# A nanobody at the surface of a Fic protein

Our target was the filamentation induced by cAMP protein, Fic, from Betaproteobacteria, possibly just one domain of it. The site was a patch of helix, loop and strand, where positively charged side chains surrounded a few hydrophobic ones.

The target sequence: MLAKAGFWQRWAGTPMNARQIKLLNRLLDGFAGQLTSGKWAAIAKCSSDTALRDIHELLQRGVLVKRDAGGRSTSYALASPTSGLEVP

The starting nanobody, numbered sequentially like the target: QVQLQESGGGLVQPGGSLRLSCAASGSPISTYAMGWYRQDPGKGRELVALIDTDGEAYYAGSVKGRFTISRDNAKNTVYLEMSSLKPEDTAVYYCNAEYDAYPYGYENFWGQGTQVTVSS

Modelled complex:
């Protein structure tokens, strides 16, 4: 479970821009659908290129993970604290 | 289980308007992100408009200012108001209902599609 306060505590040392912070808060507040780059661009009101850069940075830092495309655009999700290696 | 049925497609001239409807049955749409996508032959489905459970609407850049998505949870229906239509808007339009509880589950439902043709 990714509670909002716990999420930001986990990622407190990770640099992020205002678009990334706003969108991650949107996801944490209960975004119901899968996040794709198209949805990111629409929500953040930015270009497709900007959306892909924002996403790539968060993927590299492990804040987001890629999901199966399912025959459509690649989608992304918040990394689960229990989805892999958990360090106590 | 949600079943979605689109209606309102057709043939229009450039500059024309259409209103698409998506009637849902089986479950209330109140818990789902609802969206309209479109698809050209040989391509994937492209997001047109999205409206989340809180009523916030988001649009692809290509339709900004011309299309409006809305939801009526009481009628279990989603709408797409399309104006200033261009030939490039020609596509099959699909309604989508989505709920992603990653990693625990994912619900994703599509309608059958309705053809919109904007003749030049």
């Amino acid at each position: 479970m990714l509670a909002k306060a716990g999420f930001w505590q986990r990622w407190a040392g990770t640099p992020m821009n205002a678009r990334q912070i706003k969108l991650l808060n949107r996801l944490l507040d209960g975004f119901a659908g899968q996040l794709t780059s198209g949805k990111w661009a629409a929500i953040a009101k930015c270009s497709s290129d900007t959306a892909l850069r924002d996403i790539h940075e968060l993927l590299q830092r492990g804040v987001l993970v890629k999901r199966d495309a399912g025959g459509r655009s690649t989608s992304y999700a918040l990394a689960s604290p229990t989805s892999g290696l958990e360090v106590p | 289980q949600v079943q979605l049925q689109e209606s309102g497609g057709g043939l229009v001239q450039p500059g024309g308007s259409l209103r698409l409807s998506c009637a849902a049955s089986g479950s209330p749409i109140s818990t789902y992100a609802m969206g309209w996508y479109r698809q050209d032959p040989g391509k994937g489905r492209e997001l047109v408009a999205l409206i989340d459970t809180d009523g916030e609407a988001y649009y692809a850049g290509s339709v900004k200012g011309r299309f409006t998505i809305s939801r009526d949870n009481a009628k279990n229906t989603v709408y797409l108001e399309m104006s200033s239509l261009k030939p490039e808007d020609t596509a099959v339009y699909y309604c989508n209902a989505e709920y992603d509880a990653y990693p625990y589950g994912y619900e994703n439902f599509w309608g059958q599609g309705t053809q919109v043709t904007v003749s030049s």

Every structure and binding outcome here was predicted by a model, and none was measured in an assay.

At the start, the binder's CDR2 faced target Arg26, Phe31, Lys39, Ala42 and Ile43. Its CDR3 ran along the target loop from Ala32 to Gln34 and formed salt bridges with Lys39 and Arg67. Each candidate was made from the best design so far, the parent, and compared with it. Mutations always refer to the binder.

## CDR2 and the neighbouring loops

We began with tyrosine 58 to methionine, and the predicted verdict was an impaired binder. This CDR2 tyrosine had hydrogen-bonded to target Arg26 and rested against Ala42 and Ile43. The mutant could not be placed reliably, perhaps because methionine offers neither the hydroxyl nor the flat ring.

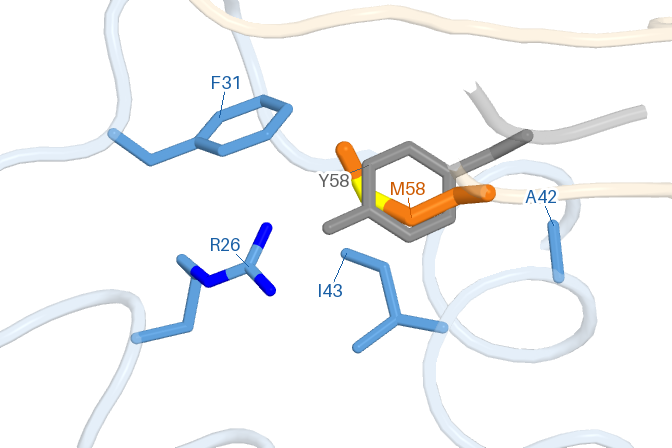
Tyrosine 58 to methionine near target Arg26, Ala42 and Ile43, with the old side chain gray, the new one orange and the target's residues blue. Only one of the repeated predictions is pictured each time, with dashes for its possible hydrogen bonds; some don't hold up in repeat predictions, and the text doesn't count them.

With leucine 50 to tryptophan, also in CDR2, predicted binding strength held about steady. Tryptophan kept leucine's contacts with target Phe31 and Lys39 and added Ile43. However, binder Asp52 lost touch with Phe31, and binder Tyr58 with Ala42, which may have cancelled the gain.

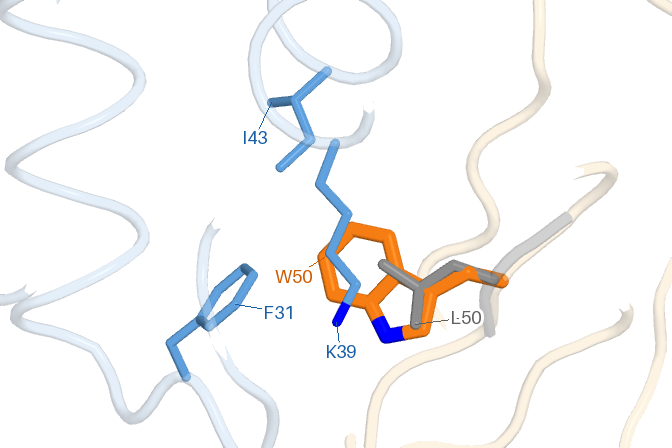
Leucine 50 to tryptophan beside target Phe31, Lys39 and Ile43.

Honestly, the CDR3 pair tyrosine 102 to histidine and tyrosine 106 to glycine looked like a big step backward in the prediction. Tyr106 had leaned on target Gln34, while Tyr102 had no steady partner. No trustworthy pose emerged. Glycine may have removed packing and loosened the loop, though either mutation could have been responsible.

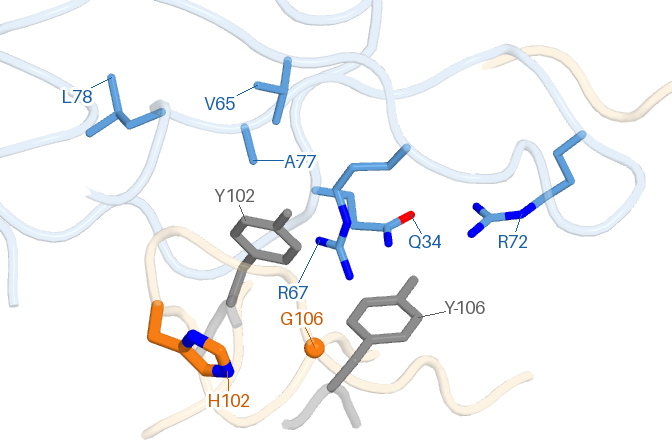
Tyrosine 102 to histidine and tyrosine 106 to glycine, overlaid on the parent's pose near target Gln34, Arg67 and Ala77.

The candidate with threonine 31 to arginine and leucine 50 to aspartate underperformed the parent in predicted binding, and its placement was uncertain. Binder Thr31, in CDR1, had only grazed target Ala32. Leu50 had covered target Phe31, where a charged group would plausibly be unwelcome, but the two effects were not separated.

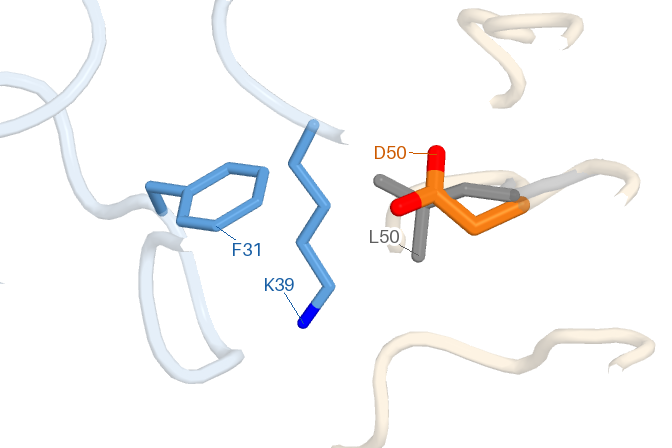
Leucine 50 to aspartate, overlaid on the parent's pose beside target Phe31 and Lys39.

The outcome of alanine 33 to tyrosine was a predicted loss of binding. This small CDR1 residue had sat against target Ala32. The model found no dependable pose for the mutant, possibly because a ring needed more room than was available.

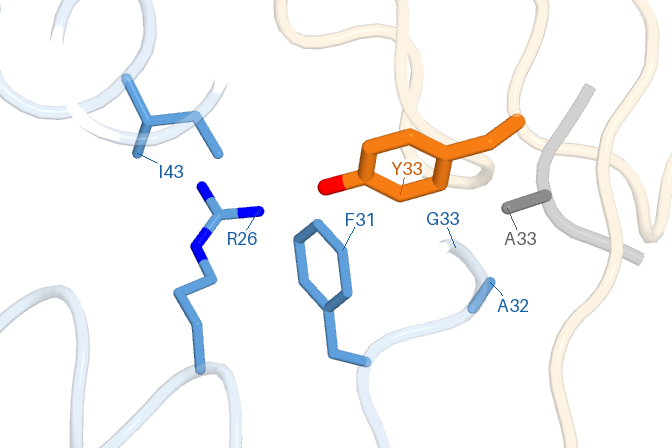
Alanine 33 to tyrosine near target Phe31, Ala32 and Gly33.

Aspartate 52 to glycine with tyrosine 58 to isoleucine reduced modelled engagement and left the pose unresolved. Binder Asp52 had salt-bridged target Arg26, touched Phe31 and hydrogen-bonded to the Ala32 backbone. Neither replacement had a polar side chain, so the pair probably stripped Arg26 of support.

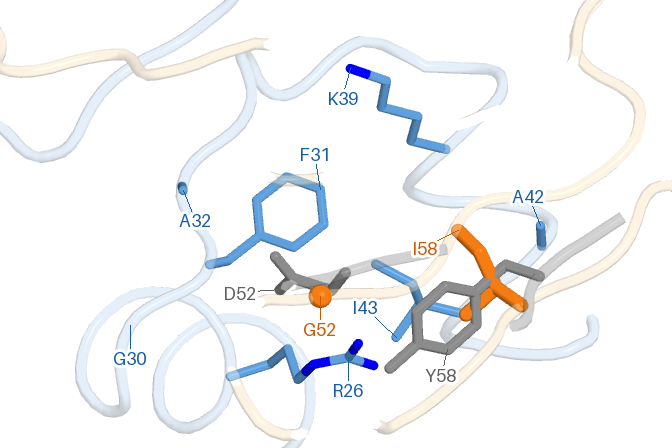
Aspartate 52 to glycine and tyrosine 58 to isoleucine around target Arg26, Phe31, Ala32 and Ile43.

For leucine 50 to phenylalanine, the predicted verdict was an improved binder, and it became the parent. The ring spanned target Phe31, Lys39 and now Ile43. As with tryptophan, binder Asp52 lost its Phe31 contact, but binder Tyr58 stayed on Ala42. Phenylalanine seemed large enough to fill this hydrophobic patch with less disturbance.

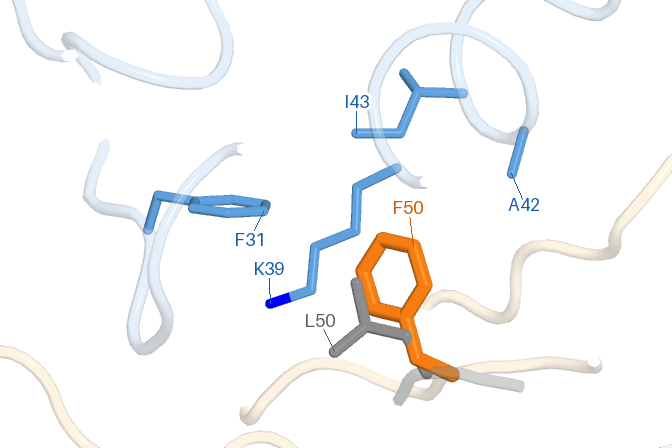
Leucine 50 to phenylalanine among target Phe31, Lys39 and Ile43.

With phenylalanine 50 to aspartate and tyrosine 106 to asparagine, predicted binding shrank sharply, and no convincing pose remained. The pair removed the ring on target Phe31, Lys39 and Ile43 along with the ring on Gln34. Small polar groups presumably could not replace that packing.

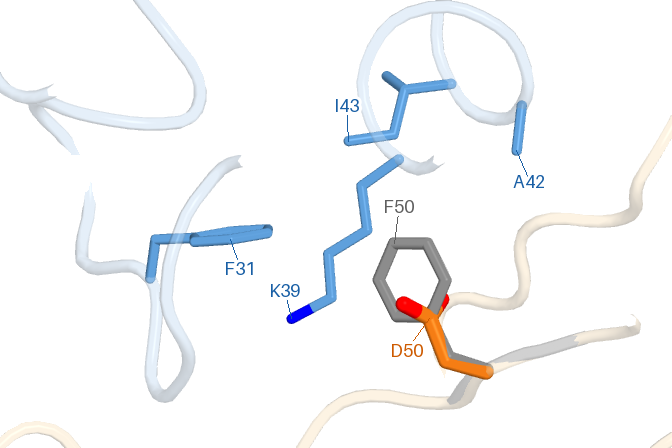
Phenylalanine 50 to aspartate, overlaid on the parent's pose near target Phe31, Lys39 and Ile43.

## The acidic residues along the target loop

Phenylalanine 50 back to leucine, with glutamate 98 to aspartate in CDR3, looked like a step backward in the model. Asp98 kept glutamate's salt bridge to target Lys39 and added a hydrogen bond to Gln34. But position 50 lost target Phe31, the pose shifted, and binder Asp100 lost its backbone bond to Ala32. Binder Tyr102 moved from target Arg67 to Leu78, and CDR2 made other contacts with Phe31. Losing the ring was a plausible cause, given the earlier single mutation.

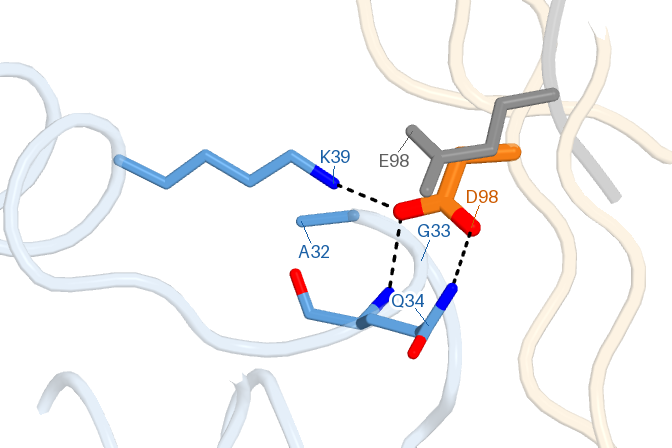
Glutamate 98 to aspartate beside target Gly33, Gln34 and Lys39.

Aspartate 52 to glutamate with asparagine 108 to aspartate far outperformed the parent in predicted binding, and both were carried forward. The longer Glu52 gave up the salt bridge to target Arg26 but still lay against it, reached Phe31 and Ala32, and hydrogen-bonded to the backbone of Ala32 and Gly33. In CDR3, position 108 went from no steady contact to a salt bridge with target Arg72. Binder Asp100 lost its Gly33 contact. Either new anchor, or both, could have supplied the gain.

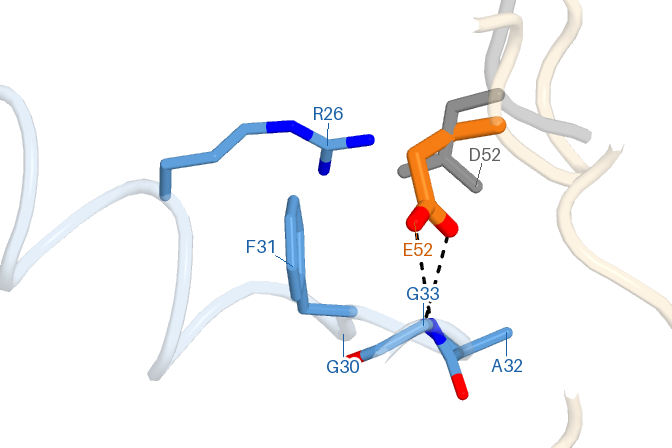
Aspartate 52 to glutamate near target Arg26, Phe31, Ala32 and Gly33.

## The flanks at CDR2 and CDR3

The outcome of tyrosine 58 to leucine with aspartate 108 back to asparagine was a large predicted loss of binding. The model could not settle on a pose. The pair removed the hydroxyl that met target Arg26 and the charge that met Arg72, probably weakening both flanks at once.

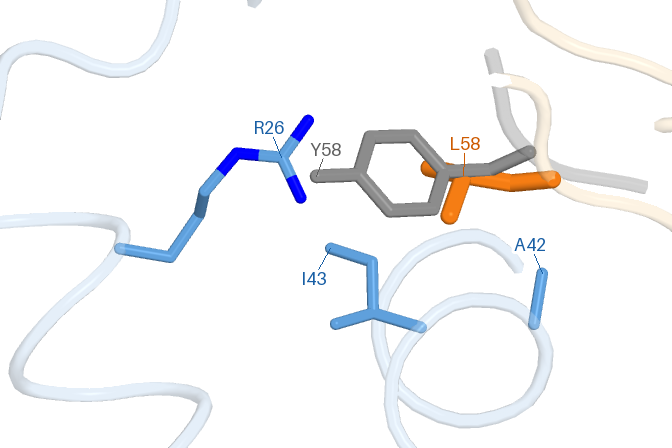
Tyrosine 58 to leucine near target Arg26, Ala42 and Ile43.

Tyrosine 58 to lysine with tyrosine 102 to asparagine greatly reduced computed engagement, again without a reliable pose. In this parent, Tyr102 lay against target Arg67 and Ala77. Both rings were gone, and lysine may also have been repelled by target Arg26.

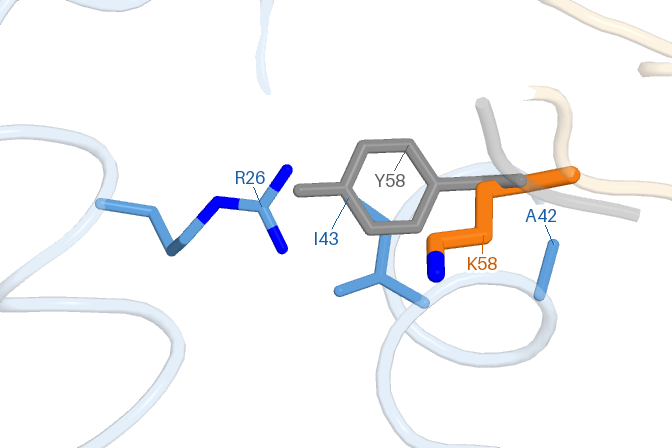
Tyrosine 58 to lysine near target Arg26, Ala42 and Ile43.

For tyrosine 59 to leucine, the predicted verdict was an equivalent binder, so the parent stayed. Both side chains merely brushed target Ala42, suggesting that this CDR2 position contributed little. A new hydrogen bond from binder Tyr106 to target Gln34 brought no clear benefit.

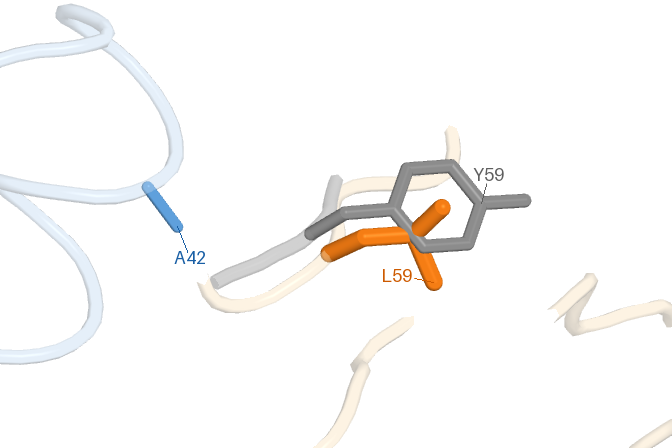
Tyrosine 59 to leucine beside target Ala42.

With aspartate 100 to valine in CDR3, predicted binding weakened. Aspartate had salt-bridged target Arg67, touched Gln34 and made a backbone-to-backbone hydrogen bond with Ala32. Valine touched only Gly33, and binder Glu52 lost its bond to the Gly33 backbone. The acid appeared to hold a wider network in place.

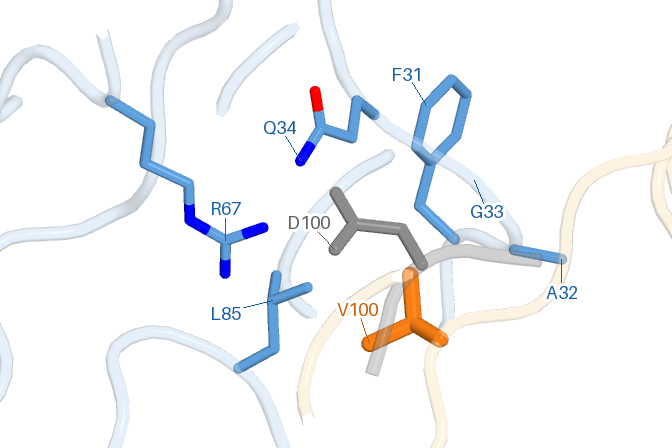
Aspartate 100 to valine near target Ala32, Gly33, Gln34 and Arg67.

Tyrosine 58 to leucine with tyrosine 102 to arginine looked like a major step backward in the prediction, with no credible placement. Leucine could not hydrogen-bond to target Arg26, and arginine put a positive charge where a ring had met target Arg67. Either could have hurt.

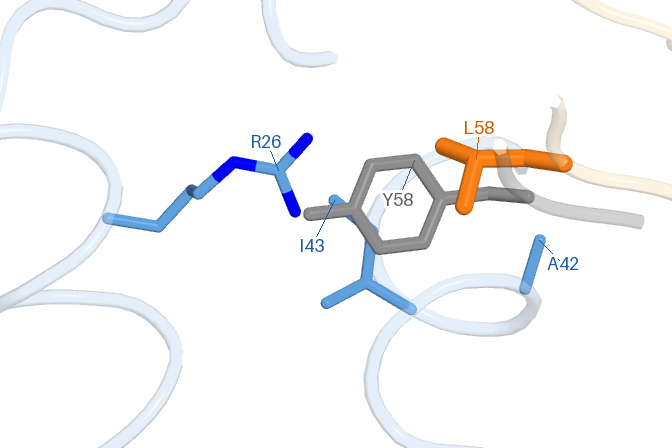
Tyrosine 58 to leucine beside target Arg26, Ala42 and Ile43.

## CDR3 at Gln34 and Lys39

Glutamate 98 to aspartate with alanine 101 to arginine outperformed the parent in modelled binding and replaced it. Asp98 retained the Lys39 salt bridge and the bond to the Gln34 backbone, adding packing and another hydrogen bond with Gln34. Binder Tyr99 gained target Ala32 as binder Ala33 lost it, and binder Asp100 regained Gly33. The shorter acid may have drawn the loop closer. Position 101 had no steady contact before or after, so the contacts left arginine's role unexplained.

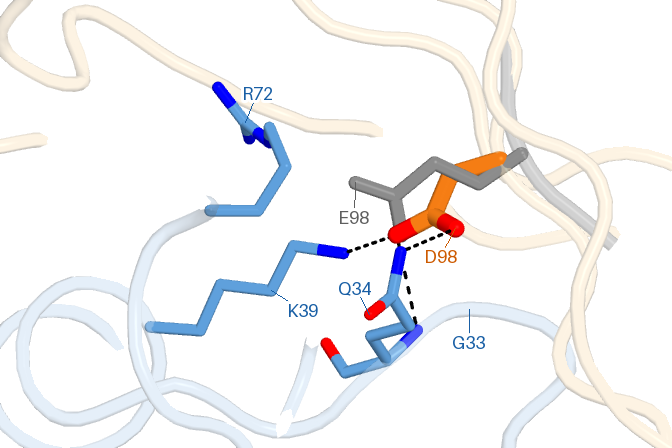
Glutamate 98 to aspartate among target Gly33, Gln34 and Lys39.

The outcome of tyrosine 59 to phenylalanine with aspartate 98 to glycine was a steep predicted loss of binding, and the pose became uncertain. Position 59 had only skimmed Ala42 and had tolerated leucine. The likelier cause was therefore losing the acid that engaged target Gln34 and Lys39.

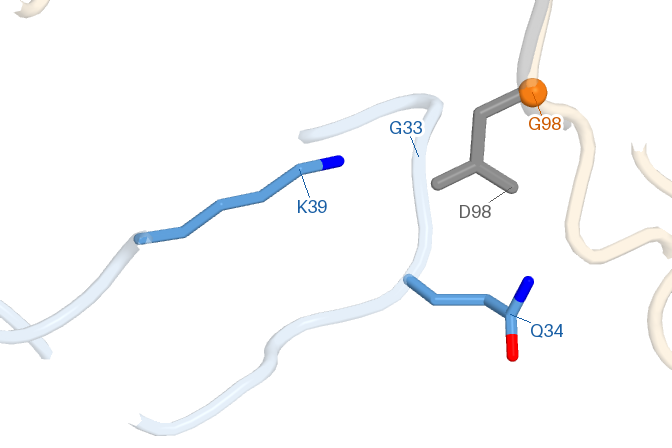
Aspartate 98 to glycine, overlaid on the parent's pose near target Gly33, Gln34 and Lys39.

## The whole interface

The best design carried Phe50, Glu52, Asp98, Arg101 and Asp108. It was predicted to bind far better than the start, with a confidently modelled interface.

Its sequence: QVQLQESGGGLVQPGGSLRLSCAASGSPISTYAMGWYRQDPGKGRELVAFIETDGEAYYAGSVKGRFTISRDNAKNTVYLEMSSLKPEDTAVYYCNADYDRYPYGYEDFWGQGTQVTVSS

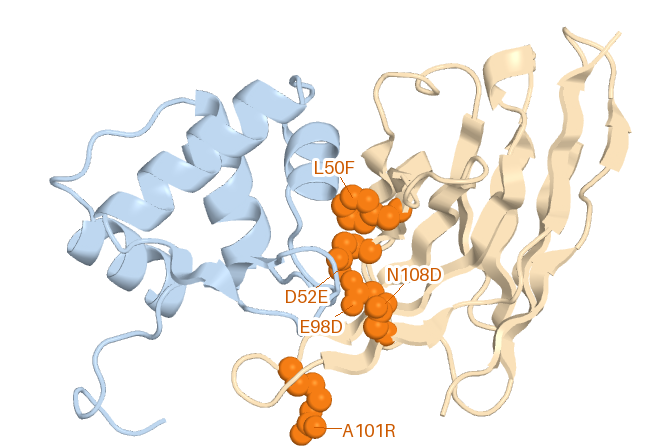
The final complex, with the target pale blue, the binder pale orange and the side chains that differ from the start as orange spheres.

The predictions favored acids facing this target's positive charges: binder Asp54 at Arg26, Asp98 at Lys39, Asp100 at Arg67 and Asp108 at Arg72. Glutamate at binder position 52 reached the backbone of the target loop. Among these, only Asp100 was tested alone, and Asp54 was never varied.

They also favored well-fitted rings: phenylalanine at binder position 50 over target Phe31, Lys39 and Ile43, and tyrosine at 58 between Arg26 and Ile43. Binder Tyr102 and Tyr106, near target Arg67 and Gln34, seemed worth keeping, though they were changed only in pairs. Position 59 tolerated leucine, and extra bulk at 50 gained nothing.

The predictions argued against a large ring at binder position 33, replacing Tyr58, and removing the acid at 100. From paired mutations, they also cautioned against aspartate at 50, glycine at 52 or 98, and positive side chains directly facing the target's arginines.